Designing a Minibinder Against a Thioesterase

An arginine on an exposed β-strand of the target, a thioesterase, places a positive charge in the middle of the site studied here. A 93-residue minibinder pairs with this strand and reaches the surfaces on either side. All structures and binding effects described below come from computation, and none has been measured at the bench.

Target sequence: MRHIYSCPLRWSDMDAFGHVNNVVFLRYLEEARIDFMFRLAPGDGSPSFSGGSVVARHEIDYVRPLVHRHAPVTVESWVTKIGAASLTIAYEIKDPDVTYVRASTVVVPFDLEEQRPRRISAEERAFLEEYVDDGMTSAA

Starting binder sequence: SIIDEILAQFDDPEVREIMREILRENFPHLDAELAEFFEVEEVKESSAFGGLSPEVEEFLSQVEIGERAVIEEFPTEDGQVVIFYARRRRDDQ

Backbone model:
Amino acid sequence: MRHIYSCPLRWSDMDAFGHVNNVVFLRYLEEARIDFMFRLAPGDGSPSFSGGSVVARHEIDYVRPLVHRHAPVTVESWVTKIGAASLTIAYEIKDPDVTYVRASTVVVPFDLEEQRPRRISAEERAFLEEYVDDGMTSAA
Amino acid sequence: SIIDEILAQFDDPEVREIMREILRENFPHLDAELAEFFEVEEVKESSAFGGLSPEVEEFLSQVEIGERAVIEEFPTEDGQVVIFYARRRRDDQ
Repeated sequence: MRHIYSCPLRWSDMDAFGHVNNVVFLRYLEEARIDFMFRLAPGDGSPSFSGGSVVARHEIDYVRPLVHRHAPVTVESWVTKIGAASLTIAYEIKDPDVTYVRASTVVVPFDLEEQRPRRISAEERAFLEEYVDDGMTSAA
Repeated sequence: SIIDEILAQFDDPEVREIMREILRENFPHLDAELAEFFEVEEVKESSAFGGLSPEVEEFLSQVEIGERAVIEEFPTEDGQVVIFYARRRRDDQ
């Protein structure tokens, strides 16, 4: 299934031309990723992505400019790949009839205190598998 | 090689194997040409850990509608190597 995040737009997100700055879209992706990974993670003290992760790669397709408005934009997130020590999240930033950005992110679980990568646990894998979606974008 | 330099950052053999798996799964292009479809802008080193550097922000500001931006970050002895480049979407031929 896909995770759905309602992302508010801030006036300060706009560039001099009145559109959301290209860099700001990465922050929208980050907000959606945190909402997906941290809020849905186990609360029992088990190792989780809230304990740390790093981004190793972004791919971002800038499809249409987004103009400021008071209504939020939707960020859909889903998992396209689960490796031993990395995962790939795909995104769409959109309104019902318009797509603004398509993206993907490679995330590496990481112990930020120890500065070490770690493998994805069986519990984490089971959670991520619920969000695997074979619904490909038109560019696939 | 870039892969060997990255792996050399990690003394723990177990961590080194984890990093090798990550690199194989996600960065096979480190052995291939990066610019098959577009000019590869550059490989740049950044001292900024985990964040967007001014160079990456300037690069992103130049990316146009209909283009794909790619940003990759790899740990090194001095911080990280950041690779960034733009590609045209395939659906236009």

The arginine is target Arg57. Binder residues 66 to 73 run alongside it, forming backbone hydrogen bonds with target Ala56, His58, Ile60 and Tyr62. On one flank, the binder's second helix covers target Ala85, Val108 and Pro117. On the other, its fourth helix meets target Asn22 and Val23. Each variant carries mutations in the binder and is compared with the incumbent, the best design so far.

The variant I18V/L60Y comes out behind the starting design in the prediction. In the second helix, Val18 keeps the contacts of isoleucine with target Pro117 and Arg119. In the fourth, Tyr60 retains those of leucine with target Asn22 and Val23 and also reaches Leu26 and Ile60. The ring may fit poorly, or the smaller valine may fill its space less well. Neither mutation is kept.

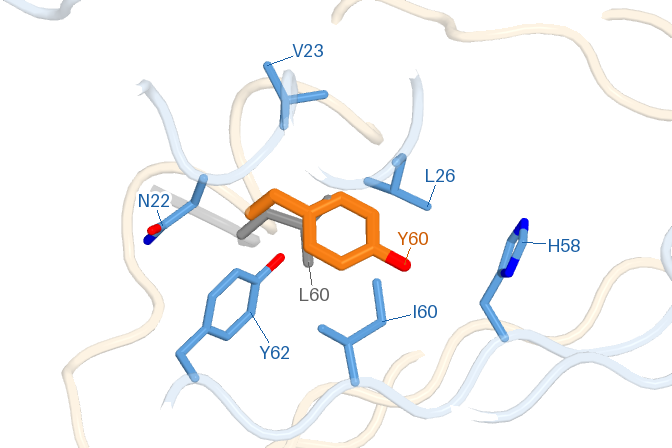
L60Y near target Asn22, Val23, Leu26 and Ile60, with the old side chain gray, the new one orange and target residues blue. Each close-up shows one of several predicted models, with close polar atoms joined by dashes; some don't hold up in repeat predictions, and the text doesn't count them.

With E57D/V70I/E73L, predicted affinity is essentially unchanged. Binder Asp57 still touches target Val23. On the pairing strand, Ile70 lies against target Glu59 as valine did, and Leu73 keeps the backbone hydrogen bond to target Ala56. None of the three finds a new partner, and the starting design remains the incumbent.

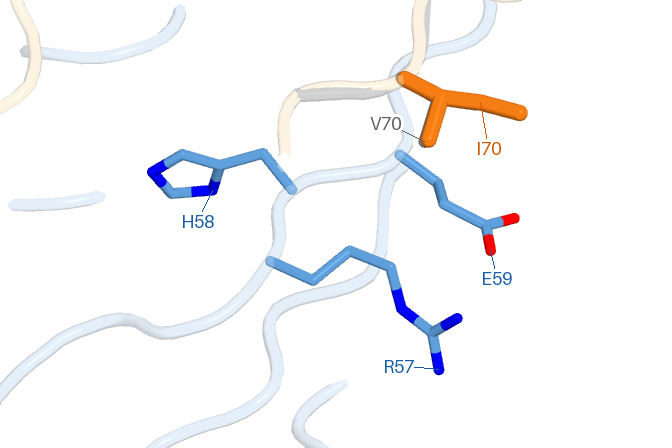
V70I beside target Arg57, His58 and Glu59.

Predicted affinity increases with A48L/E72N. Binder loop position 48 has no persistent target contact before or after. On the strand, Glu72 gives up its salt bridge to target Arg57, and Asn72 hydrogen bonds to that residue instead. Meanwhile, binder Glu33 gains a salt bridge to Arg57, and binder Glu14 gains one to target Arg116. A neutral amide may let the arginine pair with another acid while keeping a polar partner, although neither mutation is tested alone. This variant becomes the incumbent.

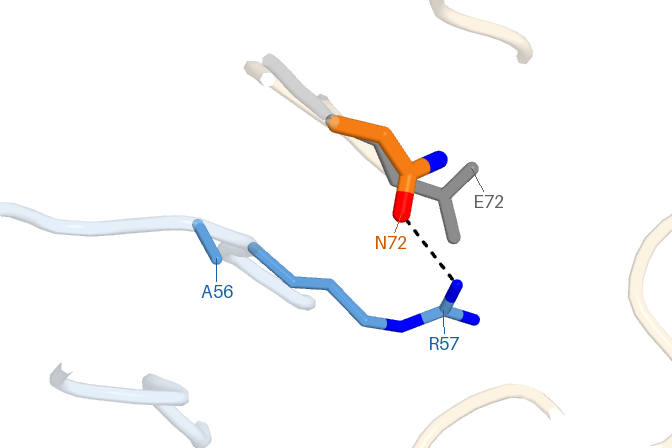
E72N next to target Ala56 and Arg57.

S61R makes no appreciable difference to the prediction. Ser61, in the binder's fourth helix, only grazes target Asn22, and the longer arginine merely brushes Asn21, Asn22 and Val23. The position appears too peripheral to matter much, and serine stays.

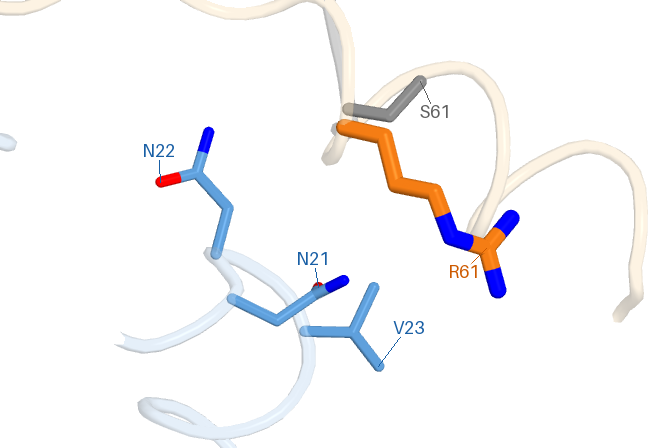
S61R near target Asn21, Asn22 and Val23.

E25Q also leaves predicted affinity about level. In the binder's second helix, glutamine preserves the hydrogen bonds involving target Lys81 and the backbone of Ala84, but loses a hydrogen bond to Ser86 and contact with Gly83. Those two interactions, and the negative charge, seem to contribute little. The incumbent is unchanged.

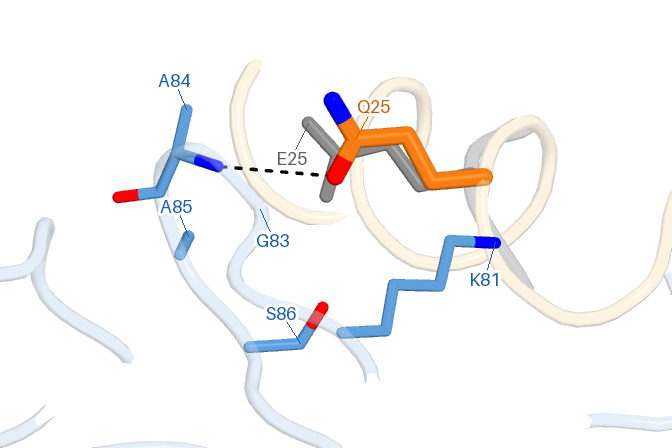
E25Q beside target Lys81, Gly83, Ala84 and Ser86.

On its own, E73L comes out ahead in the prediction. Glu73, at the end of the pairing strand, offers only a backbone hydrogen bond to target Ala56. Leucine keeps this bond and rests its side chain against target Val55 and Ala56, small nonpolar residues that plausibly suit it better than a carboxylate. The same mutation showed no such packing in the earlier, neutral triple variant, so its benefit may depend on the surrounding sequence. Leu73 is carried forward.

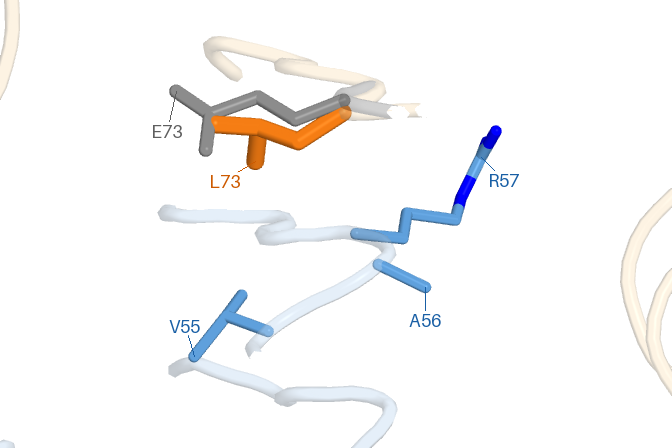
E73L alongside target Val55, Ala56 and Arg57.

V70I/R87A/R90A increases predicted affinity again. Ile70 keeps the contact of valine with target Glu59, and position 87, on the binder's third strand, has no lasting target contact as either residue. In the following loop, Ala90 settles against target Asp61, where Arg90 had no stable contact, while binder Arg89 leaves Asp61. Removing two positive charges may help at a site rich in arginine, but the credit cannot be divided. All three mutations enter the incumbent.

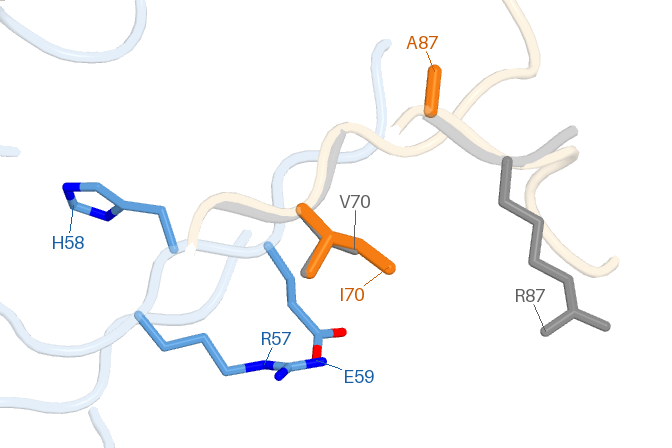
V70I and R87A, with target Arg57, His58 and Glu59.

L52V/N72R falls far behind in the prediction. In a binder loop, Val52 makes closer contact with target Val23 and Leu26 than leucine did. On the strand, Arg72 replaces the hydrogen bond to target Arg57 with a positive charge right beside it. Repulsion is the likeliest explanation, since both glutamate and asparagine are accommodated here, though the valine may contribute. The pair is discarded.

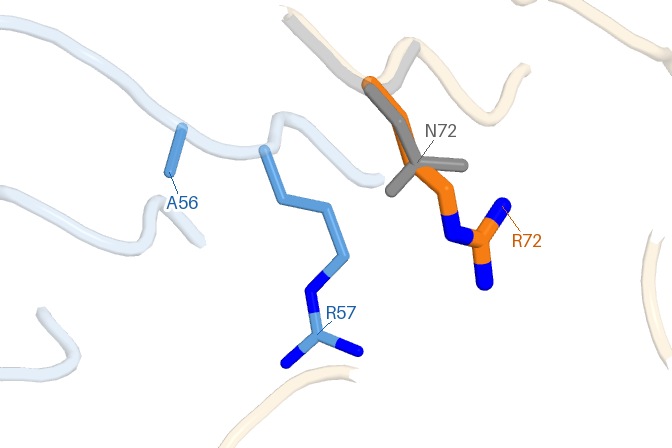
N72R next to target Ala56 and Arg57.

Predicted affinity decreases with I2M. Neither side chain, in the binder's first helix, makes a sustained target contact, so direct interactions do not explain the result. Elsewhere, binder Ile70 loses contact with target Glu59 and binder Arg89 approaches the like-charged target Arg102, which suggests a shift in pose. Ile2 is retained.

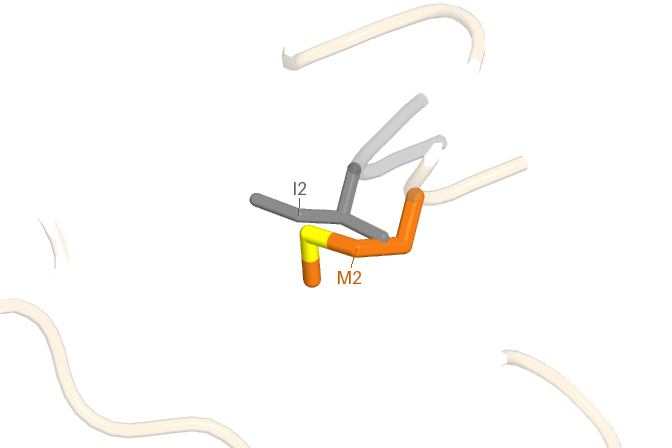
I2M, with the old binder laid onto the new pose and no target residue close enough to draw.

The variant H29D/E57L comes out behind in the prediction. Binder loop position 29 stays clear of the target. Glu57, in the binder's fourth helix, both touches target Val23 and forms a salt bridge with target Arg27 in the incumbent, whereas leucine keeps only the Val23 contact. The lost charge pair is a plausible cause, consistent with the earlier tolerance of aspartate, but Asp29 could also be responsible. The incumbent stands.

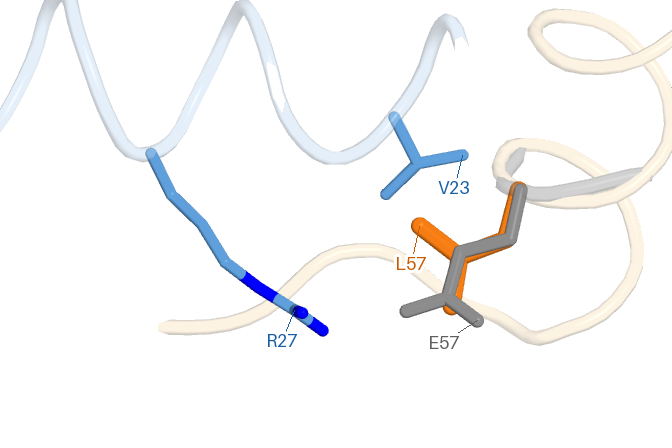
E57L beside target Val23 and Arg27.

A large decrease in predicted affinity follows I22P/N26M/R68Y. Binder Pro22 still touches target Ala85 and Val108, but proline lacks an amide hydrogen and probably distorts the second helix. Met26 abandons the hydrogen bond of asparagine to target Ser86 and its contact with Val106, moving toward Ala56 and Arg57. On the strand, Tyr68 cannot reproduce the salt bridge of arginine to target Asp61. Binder Glu21 also loses its salt bridge to target Arg119. Any of these could be costly, and all three mutations are dropped.

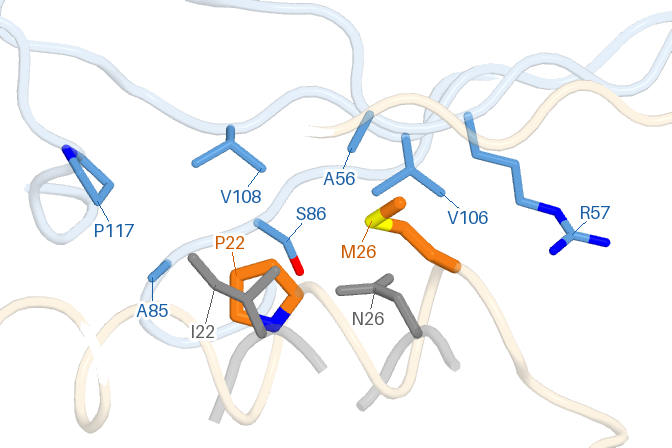
I22P and N26M among target Ala56, Arg57, Ala85, Ser86, Val106 and Val108.

For I22V/F49N/S61R, the prediction hardly moves. Binder Val22 holds the contacts with target Ala85 and Val108 and adds Ser86. Asn49 loses the contact that the binder's loop phenylalanine makes with target Val54, and Arg61 again only skims the surface. Unless opposing effects cancel, a smaller branched residue suffices at position 22 and the ring at 49 is dispensable. The variant is not adopted.

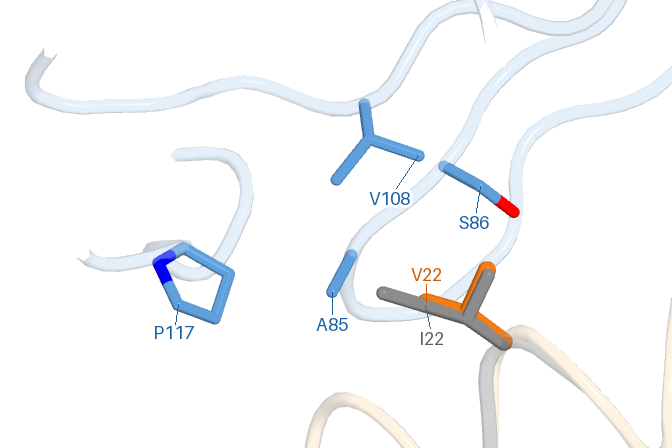
I22V near target Ala85, Ser86, Val108 and Pro117.

The single mutation A69H decreases predicted affinity sharply. Histidine preserves the binder strand's backbone pairing with target Ile60 and even adds packing and a hydrogen bond with target Tyr62. However, binder Glu33 now lies near the like-charged target Glu59, and binder Ile70 and Asn72 press against target Arg57. The ring probably demands more room than is available and displaces the interface, so additional contacts need not mean a better fit. Alanine stays.

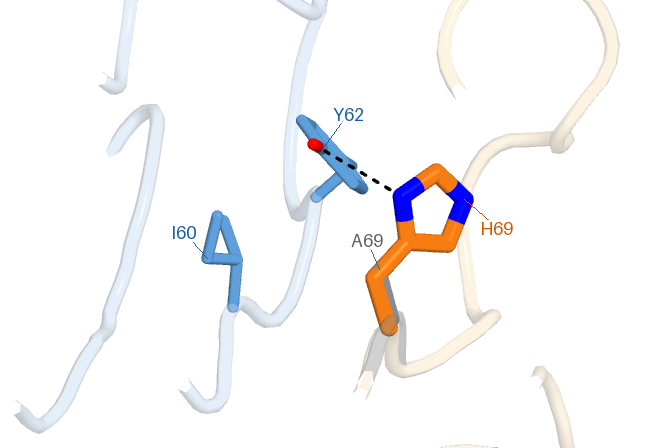
A69H beside target Ile60 and Tyr62.

L60Y/I70T comes out behind the incumbent in the prediction. Binder Tyr60 again extends to target Leu26. Thr70 keeps the contact with target Glu59, adds a hydrogen bond to it and touches Arg57. That bond evidently fails to offset the cost of the aromatic ring, the reduced nonpolar surface at position 70, or both. Neither change is retained.

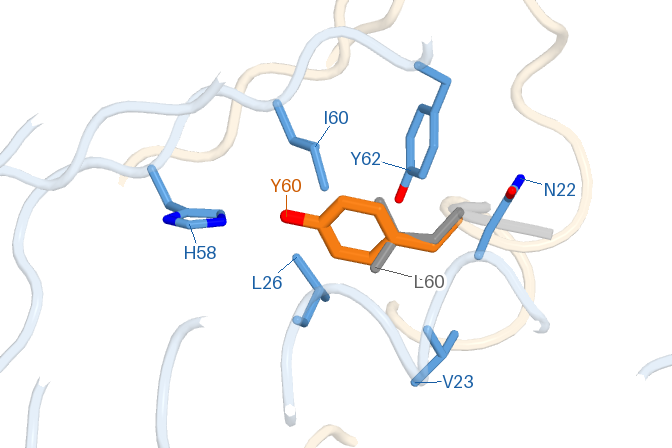
L60Y with target Asn22, Val23, Leu26 and Ile60.

With L60F/I70S, predicted affinity decreases steeply. Binder Phe60 reaches target Leu26 much as tyrosine does. Ser70 is only in glancing contact with target His58 and Glu59, and binder Leu73 loses its packing against target Ala56. The larger drop may reflect the loss of a β-branched side chain, which favors strand geometry. Every variant with an aromatic residue at 60 fares poorly, although each carries a second mutation. Leu60 and Ile70 remain.

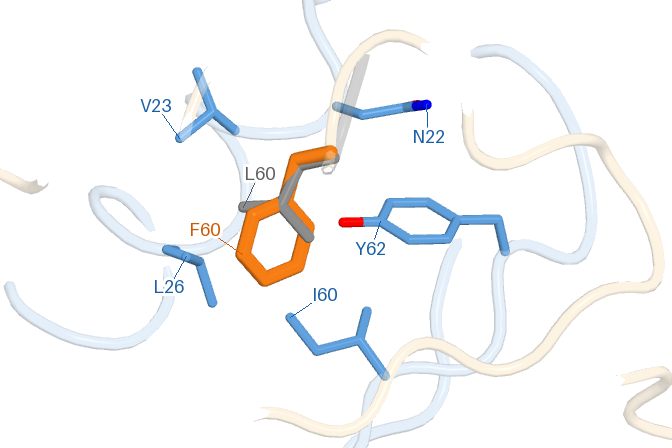
L60F with target Asn22, Val23, Leu26 and Ile60.

F27H/P28G decreases predicted affinity when combined with S61R. Phe27, in the loop after the binder's second helix, lies against target Ala56 and Arg57, whereas histidine scarcely reaches them. Position 28 has no regular target contact, but glycine may loosen a loop that proline stiffens. Since S61R is neutral alone and again makes only slight contact, the loop mutations are the probable cause. The incumbent is kept.

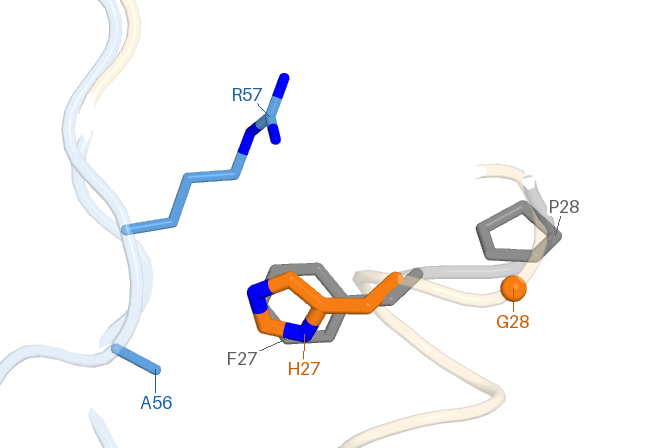
F27H and P28G near target Ala56 and Arg57.

The best design overall therefore carries A48L/V70I/E72N/E73L/R87A/R90A. It comes out far ahead of the starting design in the prediction, and its interface is modelled with confidence. In this complex, binder Leu48 joins Phe49 against target Val54.

Final binder sequence: SIIDEILAQFDDPEVREIMREILRENFPHLDAELAEFFEVEEVKESSLFGGLSPEVEEFLSQVEIGERAIINLFPTEDGQVVIFYAARRADDQ

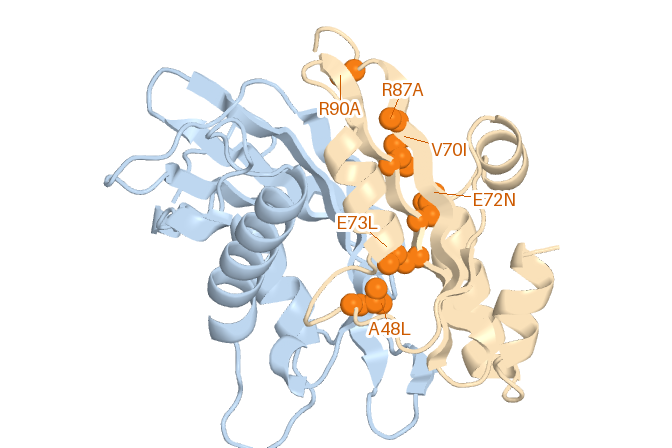
The final complex, with the target pale blue, the binder pale orange and side chains that differ from the start shown as orange spheres.

Against this target, the predictions favor a binder strand paired with the backbone from Ala56 to Tyr62. Along that strand, they prefer a small alanine at binder position 69, a nonpolar β-branched residue at 70 and leucine at 73, beside target Ala56. Target Arg57 is best served by a neutral hydrogen-bonding partner at binder 72, an acid at 33 and phenylalanine at 27. Binder Arg68 supplies a complementary charge for target Asp61.

On the flanks, the favored designs keep isoleucine or valine at binder 22 against target Ala85 and Val108, asparagine at 26 for target Ser86, leucine at 60 against target Val23, and an acid at 57 near target Arg27. Binder positions 25 and 61 appear more forgiving. The clearest thing to avoid is a bulky residue at 69. With less certainty, because these mutations come in combinations, the predictions also disfavor a positive charge at 72, proline within the second helix, aromatic rings at 60 and small polar residues at 70.